Side-chain changes in a minibinder against a GyrI-like protein

The target is a GyrI-like domain-containing protein from Alphaproteobacteria.

Target sequence: MRRVGRPTFATGNDFVKYDIKVQEHAARPALVIKGKIKIEQAGDAIGGNIGAVGGYLEKAGVPPAGAPFTRTYQFADGVLDCESGFPLAQPVKSQGKFVATELPKATVATTVHVGDQASSEKAYEALHAWMAANGKQPAGAPWEVYVADDRMEIYFPIR

Starting binder sequence: DDDDDEIERIIRMLIRLLKDFKKLKKKNNDDDDDDDDDFEAVLRILKIIERKPESMSKDSLIEALIRLRLRAPSPEMRRAILILIIQVMMQ

In silico complex, binder last:
Amino acid sequence: MRRVGRPTFATGNDFVKYDIKVQEHAARPALVIKGKIKIEQAGDAIGGNIGAVGGYLEKAGVPPAGAPFTRTYQFADGVLDCESGFPLAQPVKSQGKFVATELPKATVATTVHVGDQASSEKAYEALHAWMAANGKQPAGAPWEVYVADDRMEIYFPIR
Amino acid sequence: DDDDDEIERIIRMLIRLLKDFKKLKKKNNDDDDDDDDDFEAVLRILKIIERKPESMSKDSLIEALIRLRLRAPSPEMRRAILILIIQVMMQ
């Protein structure tokens, strides 16, 4: 049967299709600011944190190894627990609010969302349906890579 | 898990966020009664979901949250609902 990886979207006249791929993600060094952010400030705070990490790396002479990302761990009591920053080619040391971390070595389900970032829930619905259809389970917090203003890659660890 | 305390917690957080946004909207210069009816309709739906979290499948809850996100009154509420969709997926 050839109908793997094409989930049906929720609302009736939705023609958006997500191409979902499985890949082996290698562990990647990263530098982030960890945030416990009130949700009403999240957009400004995430953007500000990405800018601050970018500025720090520029002053340190360390080029990013890719587009900025946010990894979201939890939302509780109106507070978003996340980290935002840049992947790196080589690890660096933490300094103050700039925390050295690592995007995980993992099997990931990945897809691309094109359009307004605010409508990305359809990408997560597609990932959920794909996991159910393929006998896969979440294995960790997903992260989102902002490759362009209207283009976001999603990486969701699976097992 | 039939008694999923995390899903109930998620819905209560959405209800609180919606009430906070309604309160902030009332402090604005242009307080429209039609907008208040939309807020109350969304809040009523969320309270129904809160009362029956055990009877909703994960798929149904995600679908309901996606529909509610389309009616969200602010970018902050849209982001909160998205994150809650992700949290439900991870349960």

All structures and shifts in binding described here are computed predictions, and none has been checked by experiment.

The first mutant carries L17V, L70F, R79K and L82F. In the starting binder, L17 rests on target F75, L70 grazes target E121, R79 lies against target I39, and L82 meets target E121 and Y124. The mutant is strongly disfavored by the calculation. It has no reliable docked position, so no single change can be blamed, and the starting design remains the parent sequence.

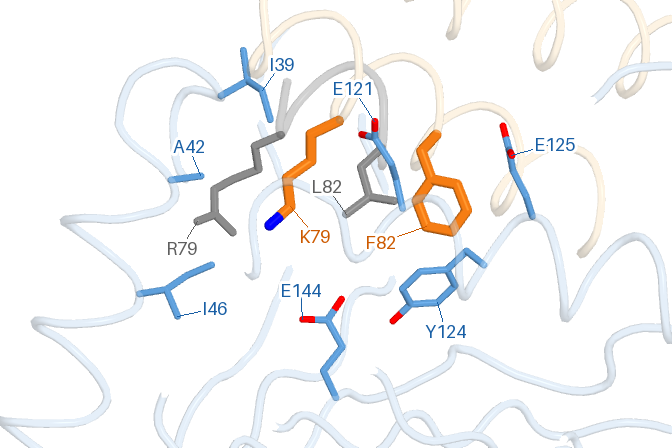
L82F and R79K near target I39, E121 and Y124, with old side chains in gray, new ones in orange and target residues in blue. The close-ups each come from a single predicted structure, whose polar contacts are dashed; some don't hold up in repeat predictions, and the text doesn't count them.

Next come I62S, R69W and E76D. Binder I62 covers target H128, and E76 touches target I39 and E40. R69, in helix 3, forms a salt bridge with target E121 and a hydrogen bond to the backbone of A118. The mutant underperforms badly in silico and is dropped. Its placement is uncertain, though reduced nonpolar contact at 62 or added bulk at 69 could contribute.

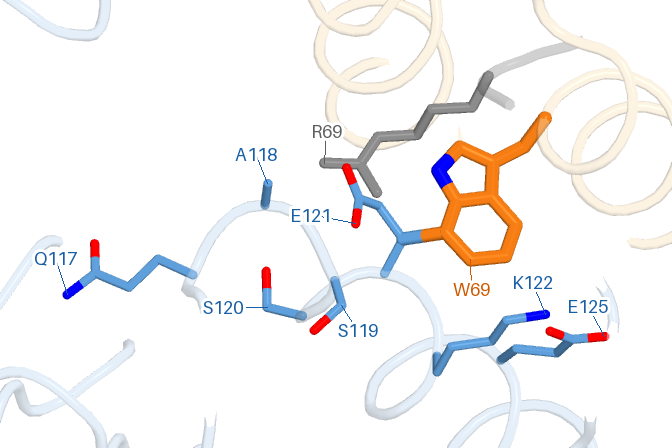
R69W beside target A118, E121 and K122.

K58L alters a binder residue with no lasting target contact, while R69F replaces the arginine paired with target E121. This pair is expected to reduce affinity greatly and is discarded. No dependable complex emerges. Since K58 contributes little direct contact, the aromatic ring at 69 is the likelier cause.

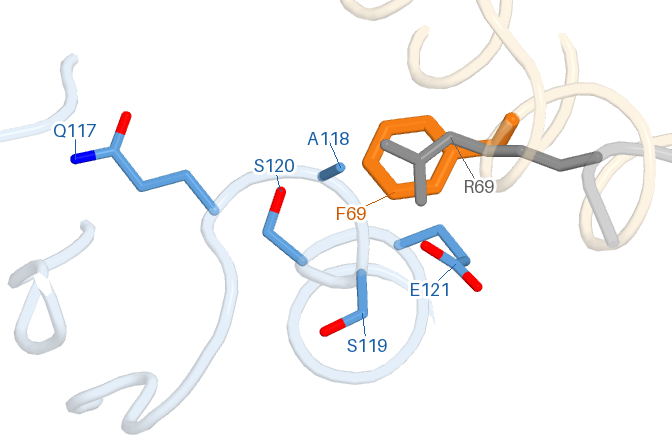
R69F, laid onto the earlier design's pose, with target A118, S119 and E121.

R79L and L82K both fall in helix 4, where R79 contacts target I39 and L82 contacts target E121 and Y124. The modelled interface improves, and this mutant becomes the parent sequence. L79 keeps the I39 contact with a fully nonpolar side chain. K82 still lies along E121 and Y124, and adds a hydrogen bond to target S120 and a salt bridge to target E144. Lysine probably fits because its carbon chain can stand in for leucine while its amine reaches polar partners, although the two changes share the credit.

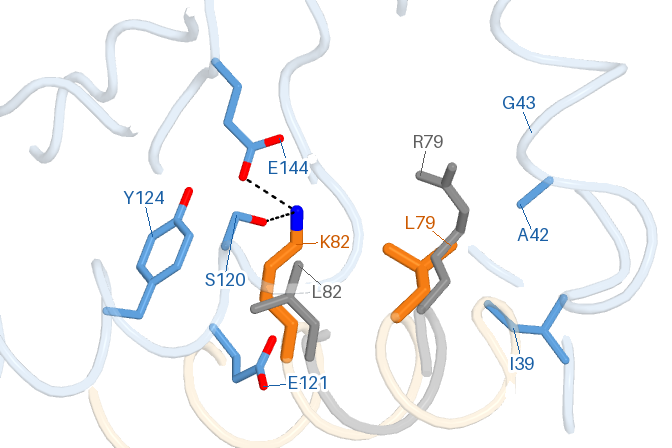
L82K and R79L among target I39, S120, Y124 and E144.

P75Y and R78M follow. Binder P75 only brushes target A118, whereas R78 bonds to the A118 backbone and pairs with target E121, close to the like charge of target K122. Predicted affinity is essentially unchanged, and the parent sequence stays. Y75 reaches target G43, and M78 leans on A118. New packing and relief from K122 may offset the lost polar bonds.

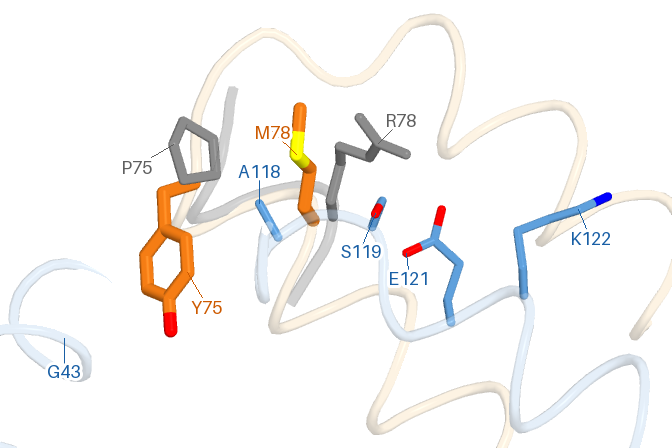
R78M and P75Y with target G43, A118, E121 and K122.

Another mutant combines I62R, L84N and I85V, at positions that cover target H128, contact target F75, and skim target E121 and Y124, respectively. The calculation disfavors it heavily, and it is set aside. Its binding mode is unresolved, but trading two nonpolar contact residues for polar ones is a plausible cost.

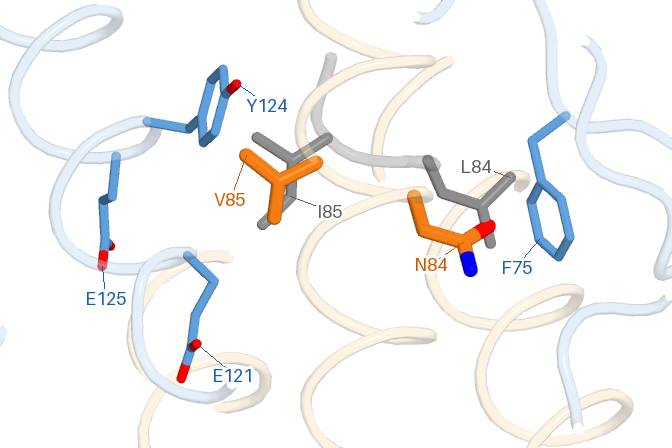
I85V and L84N near target F75, E121 and Y124.

R78N, L79E and I86H act along helix 4. R78 engages target A118 and E121, L79 sits on target I39, and I86 nestles against target Y124 and P142. Affinity is expected to fall steeply, so none is kept. The model cannot place this binder with confidence; polar groups at 79 and 86 may be poor partners for those nonpolar surfaces.

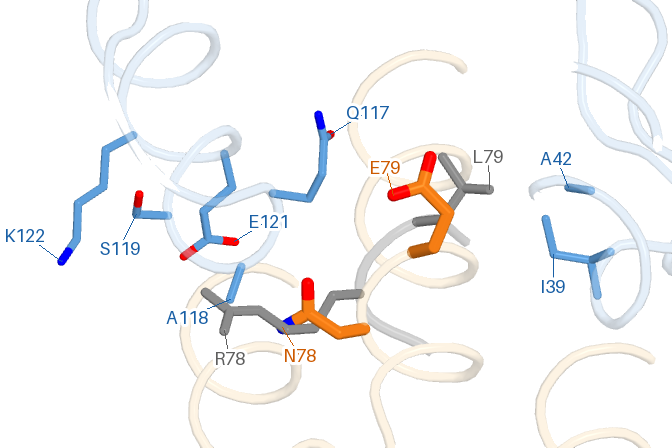
R78N and L79E alongside target I39, A118 and E121.

I62S, R69T and I86M replace the binder residues contacting target H128, target E121, and target Y124 and P142, respectively. The modelled interface deteriorates sharply, leaving the parent sequence in place. S62 still touches H128, and T69 gives up the E121 salt bridge while hydrogen-bonding to target E125. M86 shifts from P142 toward target T72, and binder I83 loses T72. The small serine and flexible methionine may fill their sites less well than isoleucine.

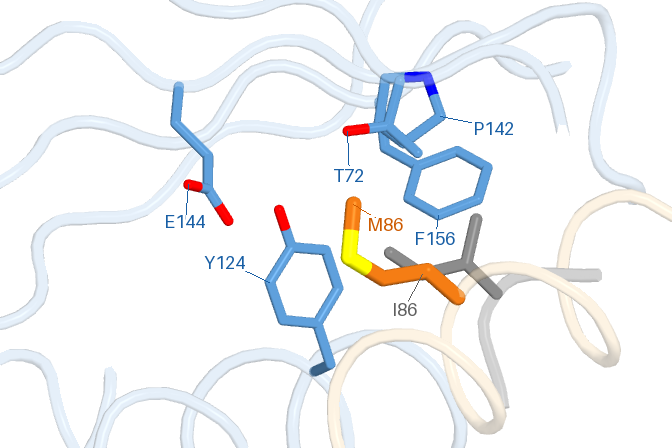
I86M amid target T72, Y124 and P142.

In the mutant with I66V and I83L, the outgoing I66 touches target E125, and I83 sits among target T72, F75 and L80. It outperforms the parent sequence in silico and takes its place. V66 contacts both E121 and E125, while L83 keeps F75 and L80 but leaves T72. In helix 1, binder E6 gains a hydrogen bond to the backbone of target D77, as M13 and L17 lose their contacts with target A76 and F75. Binder R78 also loses its salt bridge. A subtle reseating may be responsible, but the contacts give no clear explanation.

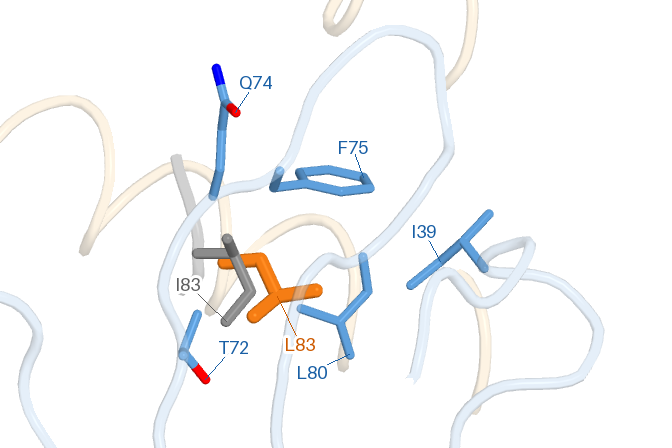
I83L with target T72, F75 and L80.

K58M and A80K come next. K58 now lies against target H128, and A80 faces target I39 and F75. The pair is expected to reduce affinity and is not retained. M58 scarcely reaches H128, K80 loses F75, and binder E6 lets go of target A76 and D77. A long, charged side chain may be hard to accommodate where alanine sits close to nonpolar neighbors.

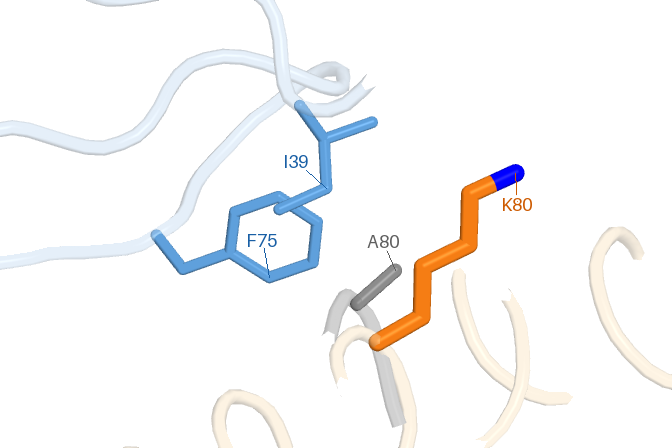
A80K next to target I39 and F75.

R9S and K82E each replace a basic residue: R9 forms a salt bridge with target D77, and K82 with target E144. The calculation disfavors this mutant, and the parent sequence stands. S9 has no persistent contact. E82 preserves the hydrogen bond to target S120 and the packing on Y124, but brings a negative charge near E144. Charge complementarity is the likely loss, at either site or both.

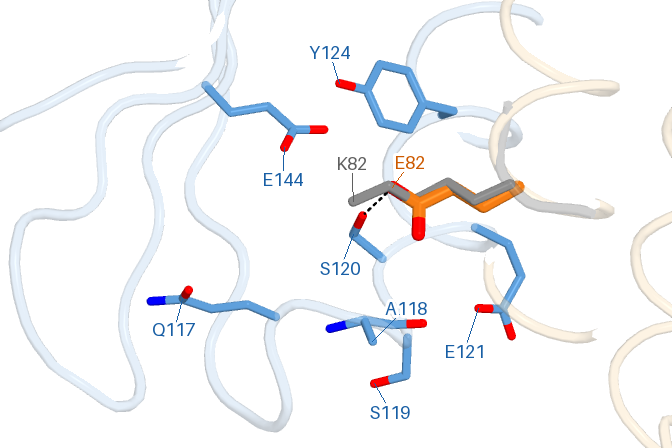
K82E near target S120, Y124 and E144.

L17M, E63K and R69A are made together. L17 currently touches target E40, E63 grazes target E125, and R69 bonds to target A118 and E121. The set is expected to enhance affinity and becomes the parent sequence. M17 and K63 make only glancing contacts, with target I39 and E125, though lysine may suit that acidic neighbor better. A69 rests on E121, and binder R78 regains its salt bridge there. The arginine at 69 is thus dispensable in this setting, perhaps because alanine leaves room for R78 to take over.

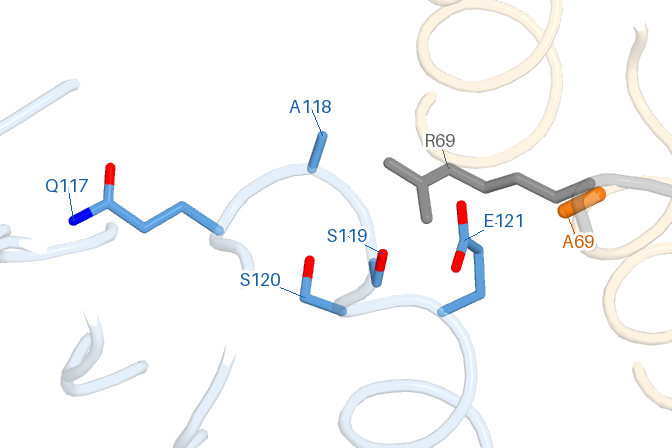
R69A beside target A118, S119 and E121.

D59N and V66D lie in helix 3, where D59 lightly touches target H128 and V66 contacts target E121, K122 and E125. The mutant performs about equally in silico and is not adopted. N59 hydrogen-bonds to H128, while D66 sits near the negative charges of E121 and E125. A gain at one site may cancel a penalty at the other.

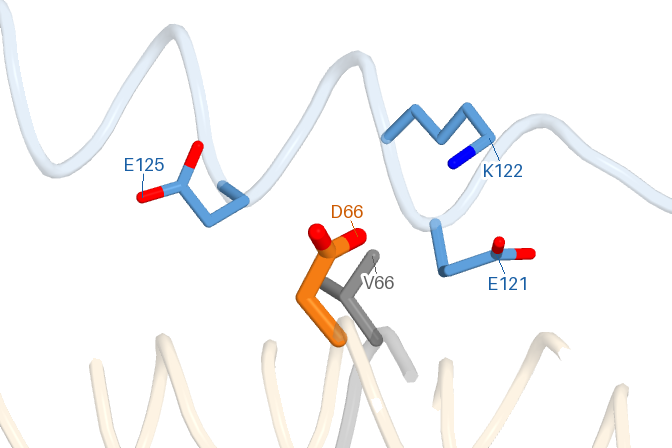
V66D among target E121, K122 and E125.

A further mutant carries K58R, K63E, A69L and R78P. K58 contacts target H128, K63 skims target E125, and A69 and R78 both meet target E121, the arginine through a salt bridge. The modelled interface deteriorates greatly, and all are discarded. R58 and E63 hold no stable contacts, L69 stays on E121, and P78 hardly reaches it. Since the methionine mutant tolerates losing R78, the missing salt bridge is probably not the whole cause; proline may also distort helix 4.

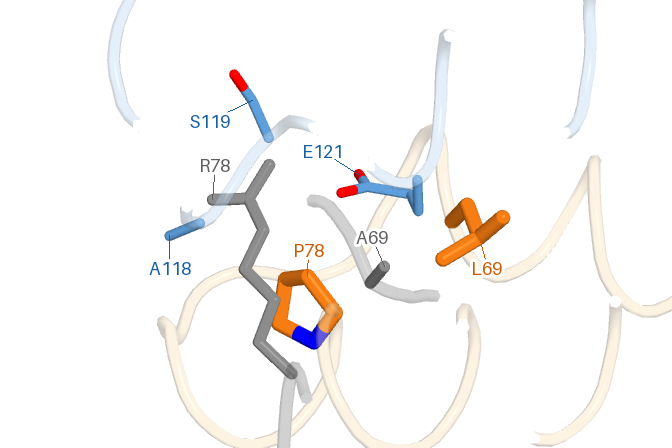
R78P and A69L near target A118, S119 and E121.

E6I, I10L and M13I alter helix 1, and Q91M alters the binder's terminal residue, which has no regular target contact. E6 touches target A76 and bonds to the D77 backbone despite their like charges, I10 contacts target F75, and M13 contacts target F75 and G78. The calculation favors this mutant, and all its changes are kept. I6 only brushes F75 and A76, L10 spreads across F75, A76 and D77, I13 settles on D77 and G78, and M91 stays clear of the target. Broader packing at 10 and removal of an acid near D77 are plausible reasons.

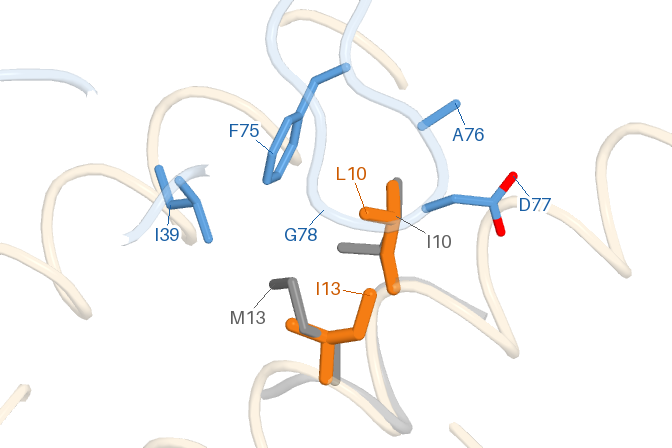
I10L and M13I against target F75, A76, D77 and G78.

This mutant is the best design overall and far outperforms the starting binder in silico, with a confidently modelled interface.

Final binder sequence: DDDDDIIERLIRILIRMLKDFKKLKKKNNDDDDDDDDDFEAVLRILKIIERKPESMSKDSLIKALVRLALRAPSPEMRLAIKLLIIQVMMM

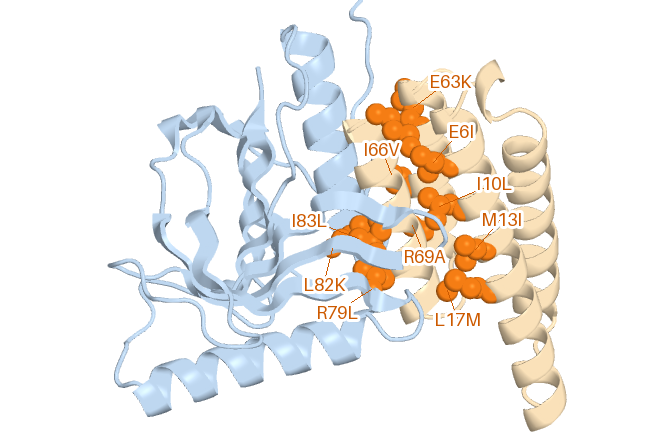
The whole final complex, with the target in pale blue, the binder in pale orange and side chains that differ from the start as orange spheres.

The predictions favor a binder whose helix 4 lays nonpolar side chains along the target: L79 and a small A80 at target I39, L83 at target F75 and L80, and I86, M89 and M90 over the patch formed by target Y124, L127, P142 and F156. Binder Q87 adds a hydrogen bond to the F75 backbone. Basic residues are favored opposite the target's acids, with binder K82 at E144, R9 at D77 and, less critically, R78 at E121. Helix 3 does best with isoleucine at 62 against target H128 and compact residues at 66 and 69, while helix 1 does best with aliphatic residues at 10 and 13 over target F75 to G78.

The calculations argue against aromatic bulk at binder position 69, proline at 78, charge at 79 or 80, an acid at 82, and polar replacements at 62, 84 or 86. Every mutant carries more than one change, so these preferences are inferred from combinations.